Designing a nanobody against a bacterial EF-hand protein

The target is a bacterial EF-hand domain-containing protein, or possibly a single domain of one. Its binding site is mostly helical, with nonpolar side chains lying among charged ones.

Target sequence: MGAKENILRDIHTLITTKFATTEEAFLNFDKDKDGALNKDEIKDLLKEAGVNGFIRGMVAGEMLKGYDKSGDDTINKQEFNIAISELKRDY

Starting nanobody sequence: QVQLQESGGGLVQPGGSLRLSCAASGSIASENARGWYRQTPGNQRELVATIDSDGTTEYADSLKGRFTISRENAENTVYLQMNSLKPEDTAIYYCKYTQLGPNWEPLDYWGQGTQVTVSS

A model of the two together, with the target as the first chain:
């Protein structure tokens, strides 16, 4: 199991154990309340999930590349919900 | 692969200044962290300074105010400006680049080191 899978599992664990809903988690990390998570807010989420501070910015960048469908360097609520749903799938 | 080439070390008198440079070549990711470490004989390498992909810097507390890390992304270079040098700063200085591999594993690349000697 690679580092990516471990990190994504830790994010899923954070979201599903600390918050009642994915929306509640999103609102918790959307500090500026603009309806989207910017790179700094993604780094905050990664910190809560236990991701090492040294790689946290790099991981946030990779998450934006993978989940930012609109290309505005943020992850909106819909993109966040889809990403969390995909993290728990076992295929 | 990533290759690192350090320069700028040498002999300097106490109170003097040096600027270290480290240029990276090869497969450099757009998101990477850079840093400087130093080592004296018989001791572990110690952190001097880091600069992350967003430009955020951190310094060892004992060096605060005397050393400045900076980066130039277009040339894949990291710098360490060292001012007010003391004999205690004598060490081999190593640069480090860190980037993520395909599975987000951290991949560390180290330079060969450059000697800095501070003596009268």
């Amino acid at each position: 199991m690679g580092a990516k899978e471990n990190i994504l599992r830790d994010i899923h664990t954070l979201i599903t154990t600390k918050f009642a809903t994915t929306e509640e988690a999103f609102l918790n990390f959307d500090k500026d309340k603009d309806g989207a998570l910017n790179k700094d807010e993604i780094k905050d989420l990664l910190k809560e999930a236990g991701v090492n501070g040294f790689i946290r910015g790099m991981v946030a960048g990779e998450m934006l590349k993978g989940y930012d469908k609109s290309g505005d360097d943020t992850i909106n609520k819909q993109e966040f919900n889809i990403a969390i749903s995909e993290l728990k799938r076992d295929y | 692969q990533v290759q690192l080439q350090e320069s700028g070390g040498g002999l300097v008198q106490p109170g003097g200044s040096l600027r270290l440079s480290c240029a990276a070549s090869g497969s450099i990711a757009s998101e990477n962290a850079r840093g400087w470490y130093r080592q004296t004989p018989g001791n572990q390498r110690e952190l001097v300074a880091t600069i992350d992909s967003d430009g955020t810097t951190e310094y060892a507390d004992s060096l605060k105010g005397r050393f400045t890390i900076s980066r130039e992304n277009a040339e894949n270079t990291v710098y360490l400006q060292m001012n007010s040098l003391k004999p205690e700063d004598t060490a081999i200085y190593y640069c480090k680049y860190t980037q993520l591999g395909p599975n987000w594993e951290p991949l560390d690349y180290w330079g060969q080191g450059t000697q800095v000697t501070v003596s009268s």

All structures and binding outcomes here come from computational prediction and have not been measured. Numbering runs sequentially along each chain, without an antibody scheme, and substitutions are always in the nanobody.

The nanobody starts out using all three binding loops. In CDR1, Glu31 forms a salt bridge with target Lys39, and in CDR2, Asp52 and Asp54 pair with target Lys43. In CDR3, Thr98 and Leu100 lie against target Met58 and its neighbours, while Trp104 rests among target Lys4, Ile7, Leu8, Val59, Glu62 and Met63. Each candidate is built from and compared with the template, meaning the best design so far.

The first candidate, Leu100Met + Asn103Gly in CDR3, leaves predicted binding essentially unchanged and is not kept. Leucine touches target Met58 and Val59, whereas methionine touches Ile55, Met58 and Glu62. Glycine preserves the hydrogen bond to target Lys4, which joins backbone to backbone and needs no side chain. Binder Glu105 gains a hydrogen bond to the backbone of target Ala3.

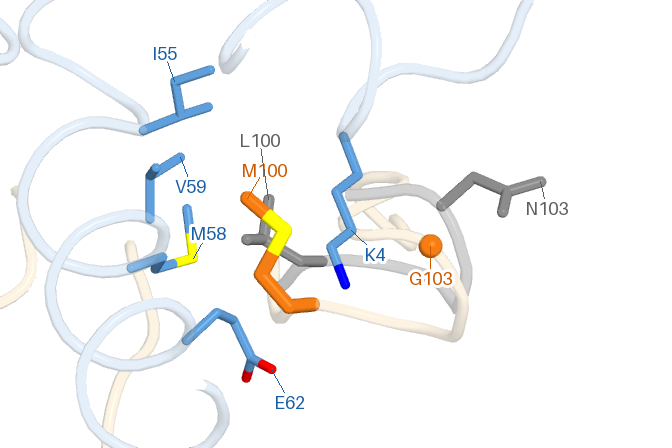
Leu100Met + Asn103Gly, with old side chains in gray, new ones in orange, and target Lys4, Ile55, Met58, Val59 and Glu62 in blue. Throughout, dashed lines are the polar contacts of just the one model drawn; some don't hold up in repeat predictions, and the text doesn't count them.

Leu100Tyr comes out behind in the prediction and is dropped. Leucine sits on target Met58 and Val59, but with tyrosine the nanobody cannot be placed reliably. The rigid ring may be too bulky here, though there are no new contacts to confirm it.

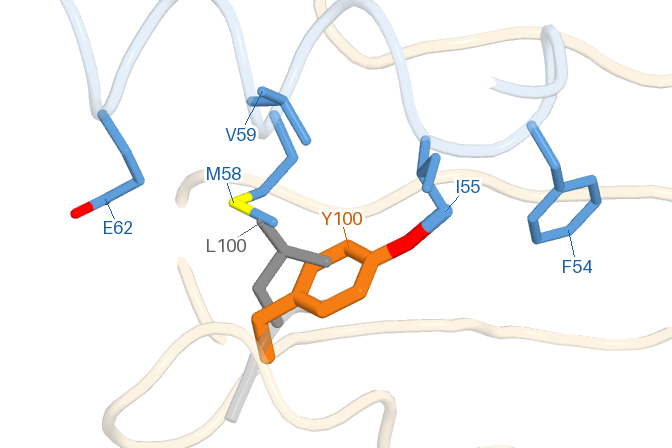
Leu100Tyr beside target Phe54, Ile55, Met58, Val59 and Glu62.

With Glu31Asp + Gly101Asp, computed binding goes up, and this candidate becomes the template. The shorter acid at position 31 still pairs with target Lys39 and touches Met58. Position 101, in CDR3, has no lasting contact before or after, while binder Glu105 gains packing and a hydrogen bond with target Ala3. The loops may settle more favourably, but neither substitution can be credited alone.

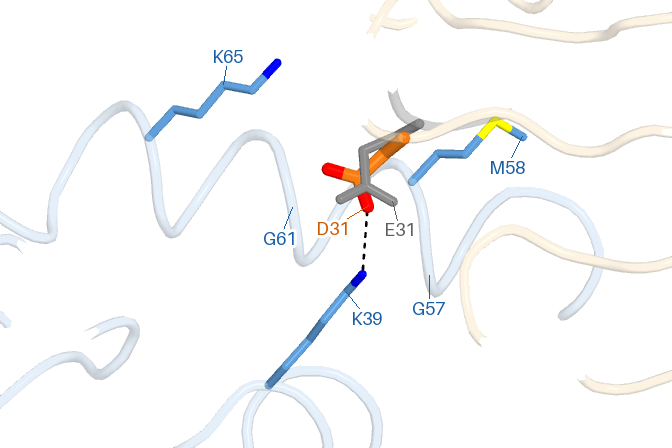
Glu31Asp near target Lys39, Gly57, Met58, Gly61 and Lys65.

Pro102Glu comes out about level in the prediction, so the template stays. Both side chains only graze target Lys4, which suggests that this CDR3 position contributes little directly.

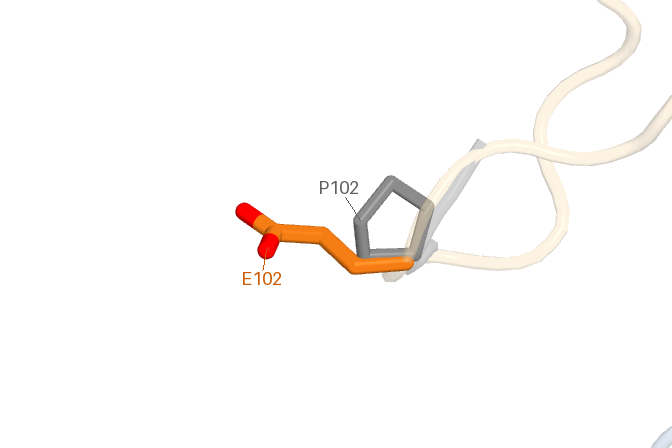
Pro102Glu, with no target residue near enough to draw.

Ser53Asn, in CDR2, leaves computed binding much the same and is not carried forward. Serine skims target Lys39, Gly57 and Met58, and asparagine finds no consistent partner. Binder Ala33 and Thr50 pick up contact with target Met58 and Phe54 respectively, without evident benefit.

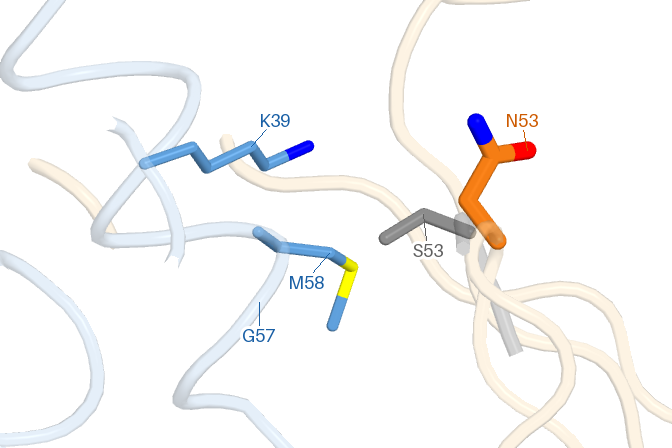
Ser53Asn alongside target Lys39, Gly57 and Met58.

Asn32Ile + Pro106Tyr is expected to be a far weaker binder and is discarded. In the template, Asn32 of CDR1 hardly reaches target Met58, and Pro106 of CDR3 rests on target Ile55. The candidate has no dependable bound arrangement, so contacts cannot explain the drop. Tyrosine might crowd the site or remove the restraint that proline puts on the loop, but isoleucine could also be responsible.

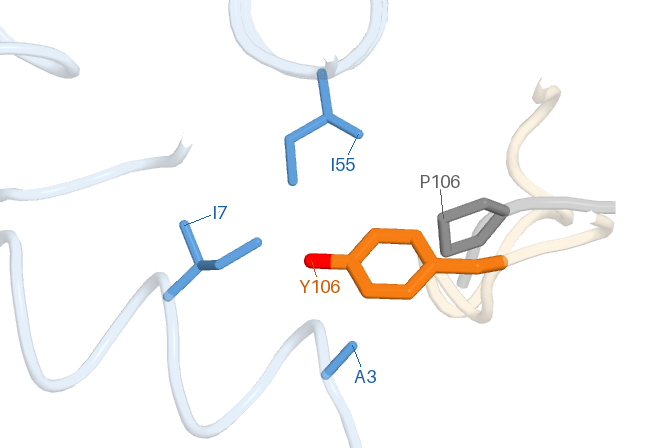
Pro106Tyr with target Ala3, Ile7 and Ile55.

Predicted binding is reduced for Ser30Asp + Thr98Asp, and the template stands. In CDR1, the hydrogen bond from Ser30 to target Lys65 gives way to a faint contact. In CDR3, Thr98 lies on target Phe54, whereas Asp98 only brushes Met58. A carboxylate is costly to strip of water beside nonpolar groups, so either that penalty or the lost hydrogen bond could matter.

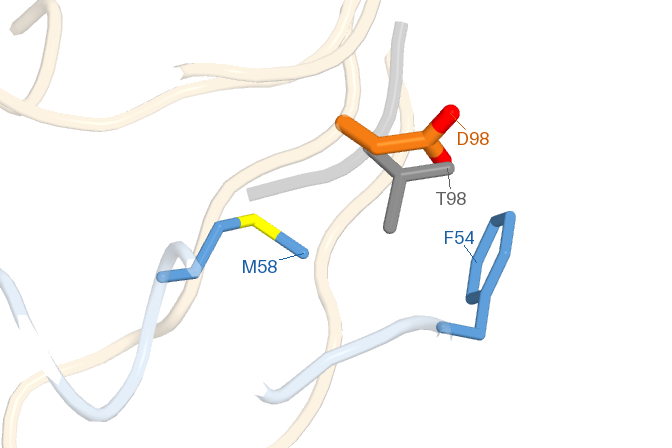
Thr98Asp next to target Phe54 and Met58.

Asp31Gln + Glu105Trp falls behind in the prediction and is set aside. Glutamine touches target Met58 and Gly61, but replaces the salt bridge to Lys39 with a hydrogen bond. Tryptophan covers target Gly2 and Ala3, yet lacks glutamate's bond to the Ala3 backbone. The added packing apparently does not repay these polar losses.

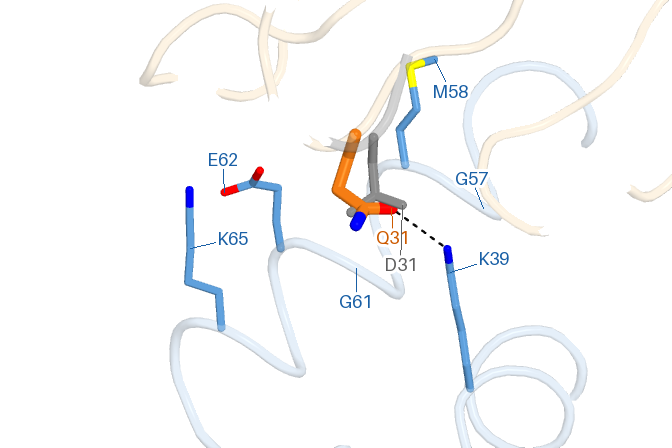
Asp31Gln with target residues including Lys39, Met58 and Gly61.

Ala33Val, in CDR1, improves predicted binding and enters the template. Alanine scarcely reaches target Phe54 and Met58, while valine fits against both. The gain belongs to this lone substitution, probably because its extra methyl groups fill space over a hydrophobic patch.

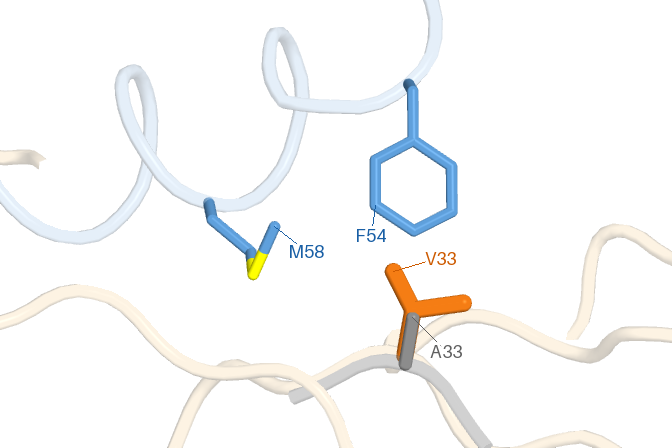
Ala33Val facing target Phe54 and Met58.

For Val33Ala + Pro106Ser, computed binding goes down, so neither is adopted. Alanine keeps target Phe54 but loses Met58, and position 106 is only marginally in touch with target Ile55 either way. Undoing the valine is a plausible cause, which leaves the effect of serine uncertain.

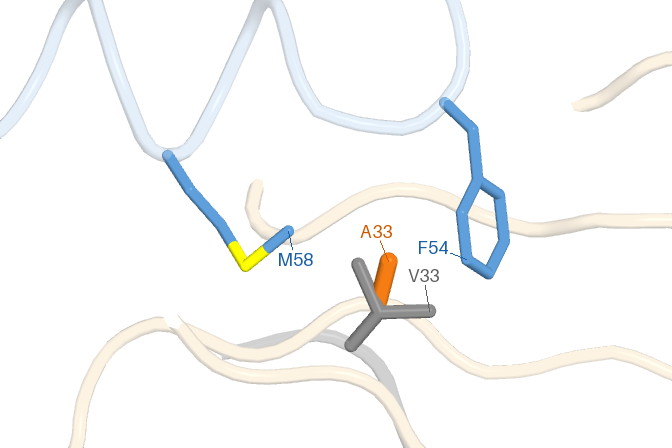
Val33Ala beside target Phe54 and Met58.

Asp31Val is expected to be a weaker binder, and the template keeps its aspartate. Valine still meets target Met58 but cannot form the salt bridge with Lys39. Taken with the glutamate, aspartate and glutamine variants, this suggests that position 31 needs a negative charge.

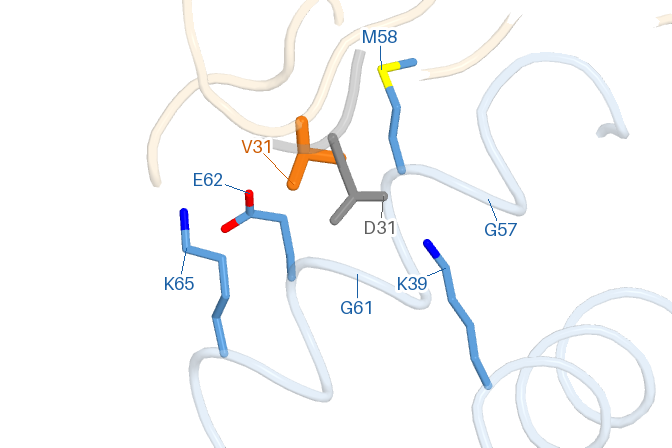
Asp31Val near target Lys39, Met58, Gly61 and their neighbours.

Val33Ala + Asn103Asp lowers predicted binding and is not retained. Position 33 again loses target Met58. Asp103 keeps the backbone hydrogen bond with target Lys4 and extends that bonding to Ala3, which seemingly cannot make up for the smaller side chain at 33.

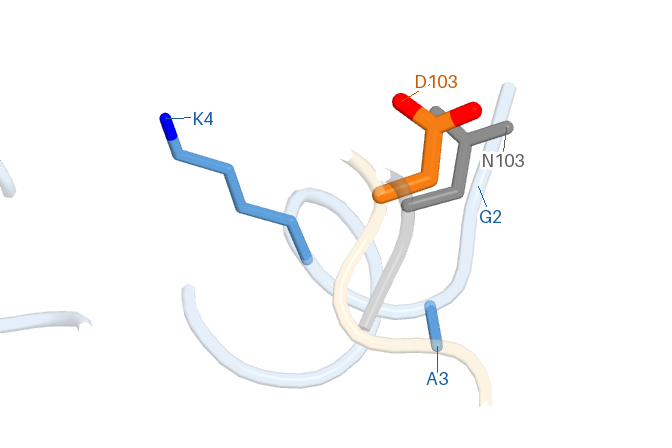
Asn103Asp with target Gly2, Ala3 and Lys4.

Asp54Thr + Thr98Ile comes out behind in the prediction, leaving the template as it is. Asp54 forms salt bridges with target Lys39 and Lys43, despite lying near the like-charged Asp40, whereas threonine has no stable contact. Ile98 holds target Phe54 but gives up Met58, and binder Val33 loses its packing on both. Binder Ser53 gains a hydrogen bond to target Lys39. The lost charge pairing, the disturbed packing or both may be to blame.

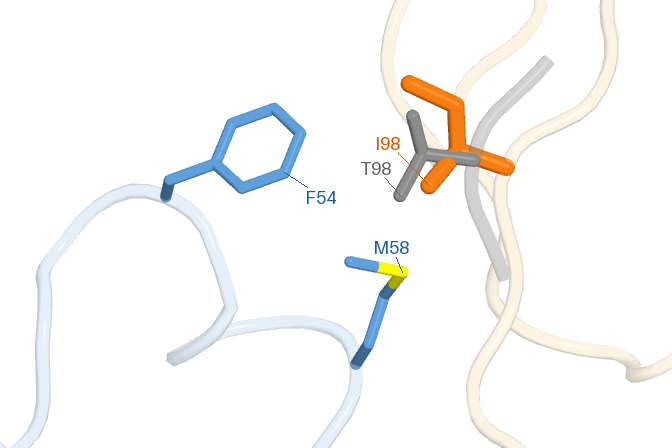
Thr98Ile alongside target Phe54 and Met58.

With Asp54Thr + Leu100Met, predicted binding is reduced, and the pair is dropped. The salt bridges from position 54 vanish again. Methionine adds target Ile55 to leucine's contacts, and binder Pro106 also settles on it, but binder Val33 loses target Met58 and binder Trp104 loses target Met63. Since methionine was tolerated in the first candidate, Asp54Thr is the likelier cause, although it is not isolated.

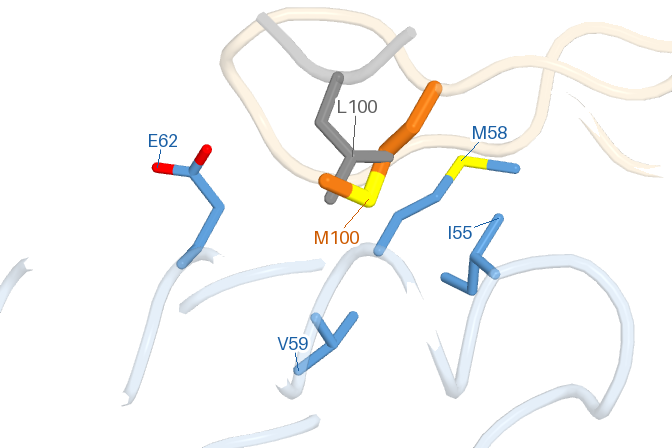
Leu100Met among target Ile55, Met58, Val59 and Glu62.

Ser30Arg + Gln99Arg comes out ahead in the prediction and becomes the template. Position 30 trades a glancing contact with target Lys65 for one with Asp73, and position 99, in CDR3, only grazes target Met58 before and after. Binder Asp54 is no longer close to target Asp40. A better overall charge match is possible, but the direct contacts do not explain the gain.

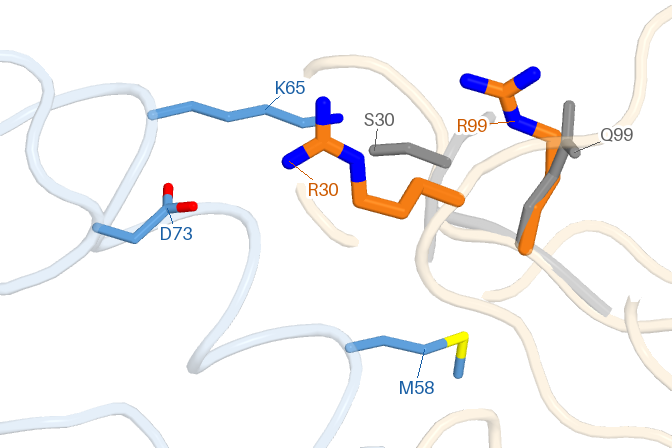
Ser30Arg + Gln99Arg with target Met58, Lys65 and Asp73.

Computed binding goes down with Thr50Ser + Asn103Pro, which is not kept. In CDR2, serine loses threonine's light touch on target Phe54. Proline retains the backbone hydrogen bond to target Lys4, presumably through its carbonyl, and also leans on that residue. Binder Leu100 gains target Glu62, while binder Glu105 loses its packing on target Ala3. Proline may reshape CDR3 unfavourably, but the substitutions cannot be separated.

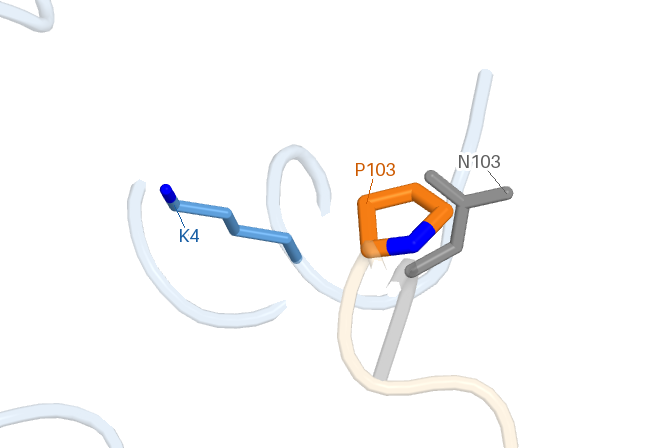
Asn103Pro next to target Lys4.

The best design overall carries Ser30Arg + Glu31Asp + Ala33Val + Gln99Arg + Gly101Asp. It is expected to be a much stronger binder than the starting nanobody, though its interface is predicted with only moderate confidence.

Final nanobody sequence: QVQLQESGGGLVQPGGSLRLSCAASGSIARDNVRGWYRQTPGNQRELVATIDSDGTTEYADSLKGRFTISRENAENTVYLQMNSLKPEDTAIYYCKYTRLDPNWEPLDYWGQGTQVTVSS

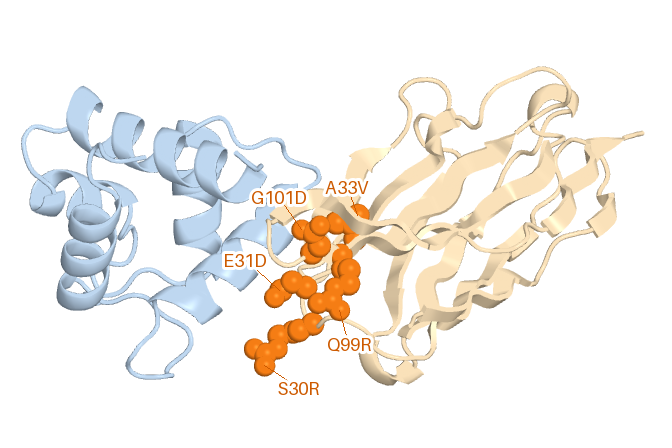
The whole final complex, with the target in pale blue, the binder in pale orange, and side chains that differ from the start as orange spheres.

For this target, the predictions favour a closely fitted nonpolar centre flanked by acids. Target Phe54 and Met58 are covered by binder Val33, which does better than alanine, and by the small, uncharged Thr98. Binder Leu100 continues the packing onto target Val59, and binder Asp31, Asp52 and Asp54 supply the charges that meet target Lys39 and Lys43. Binder Trp104 makes broad contact, although its importance, like that of Asp52, is inferred from the structure alone. Near the target's N-terminus, the backbone of binder position 103 bonds to target Lys4, and binder Glu105 bonds to target Ala3. Arginines at binder positions 30 and 99 are favoured as a pair, for unclear reasons.

The predictions argue against removing the acid at binder position 31, shrinking Val33 or placing tyrosine at 100. On the less direct evidence of paired substitutions, they also discourage losing Asp54 or Glu105, putting aspartate or isoleucine at 98, combining Ser50 with Pro103, and above all combining Ile32 with Tyr106.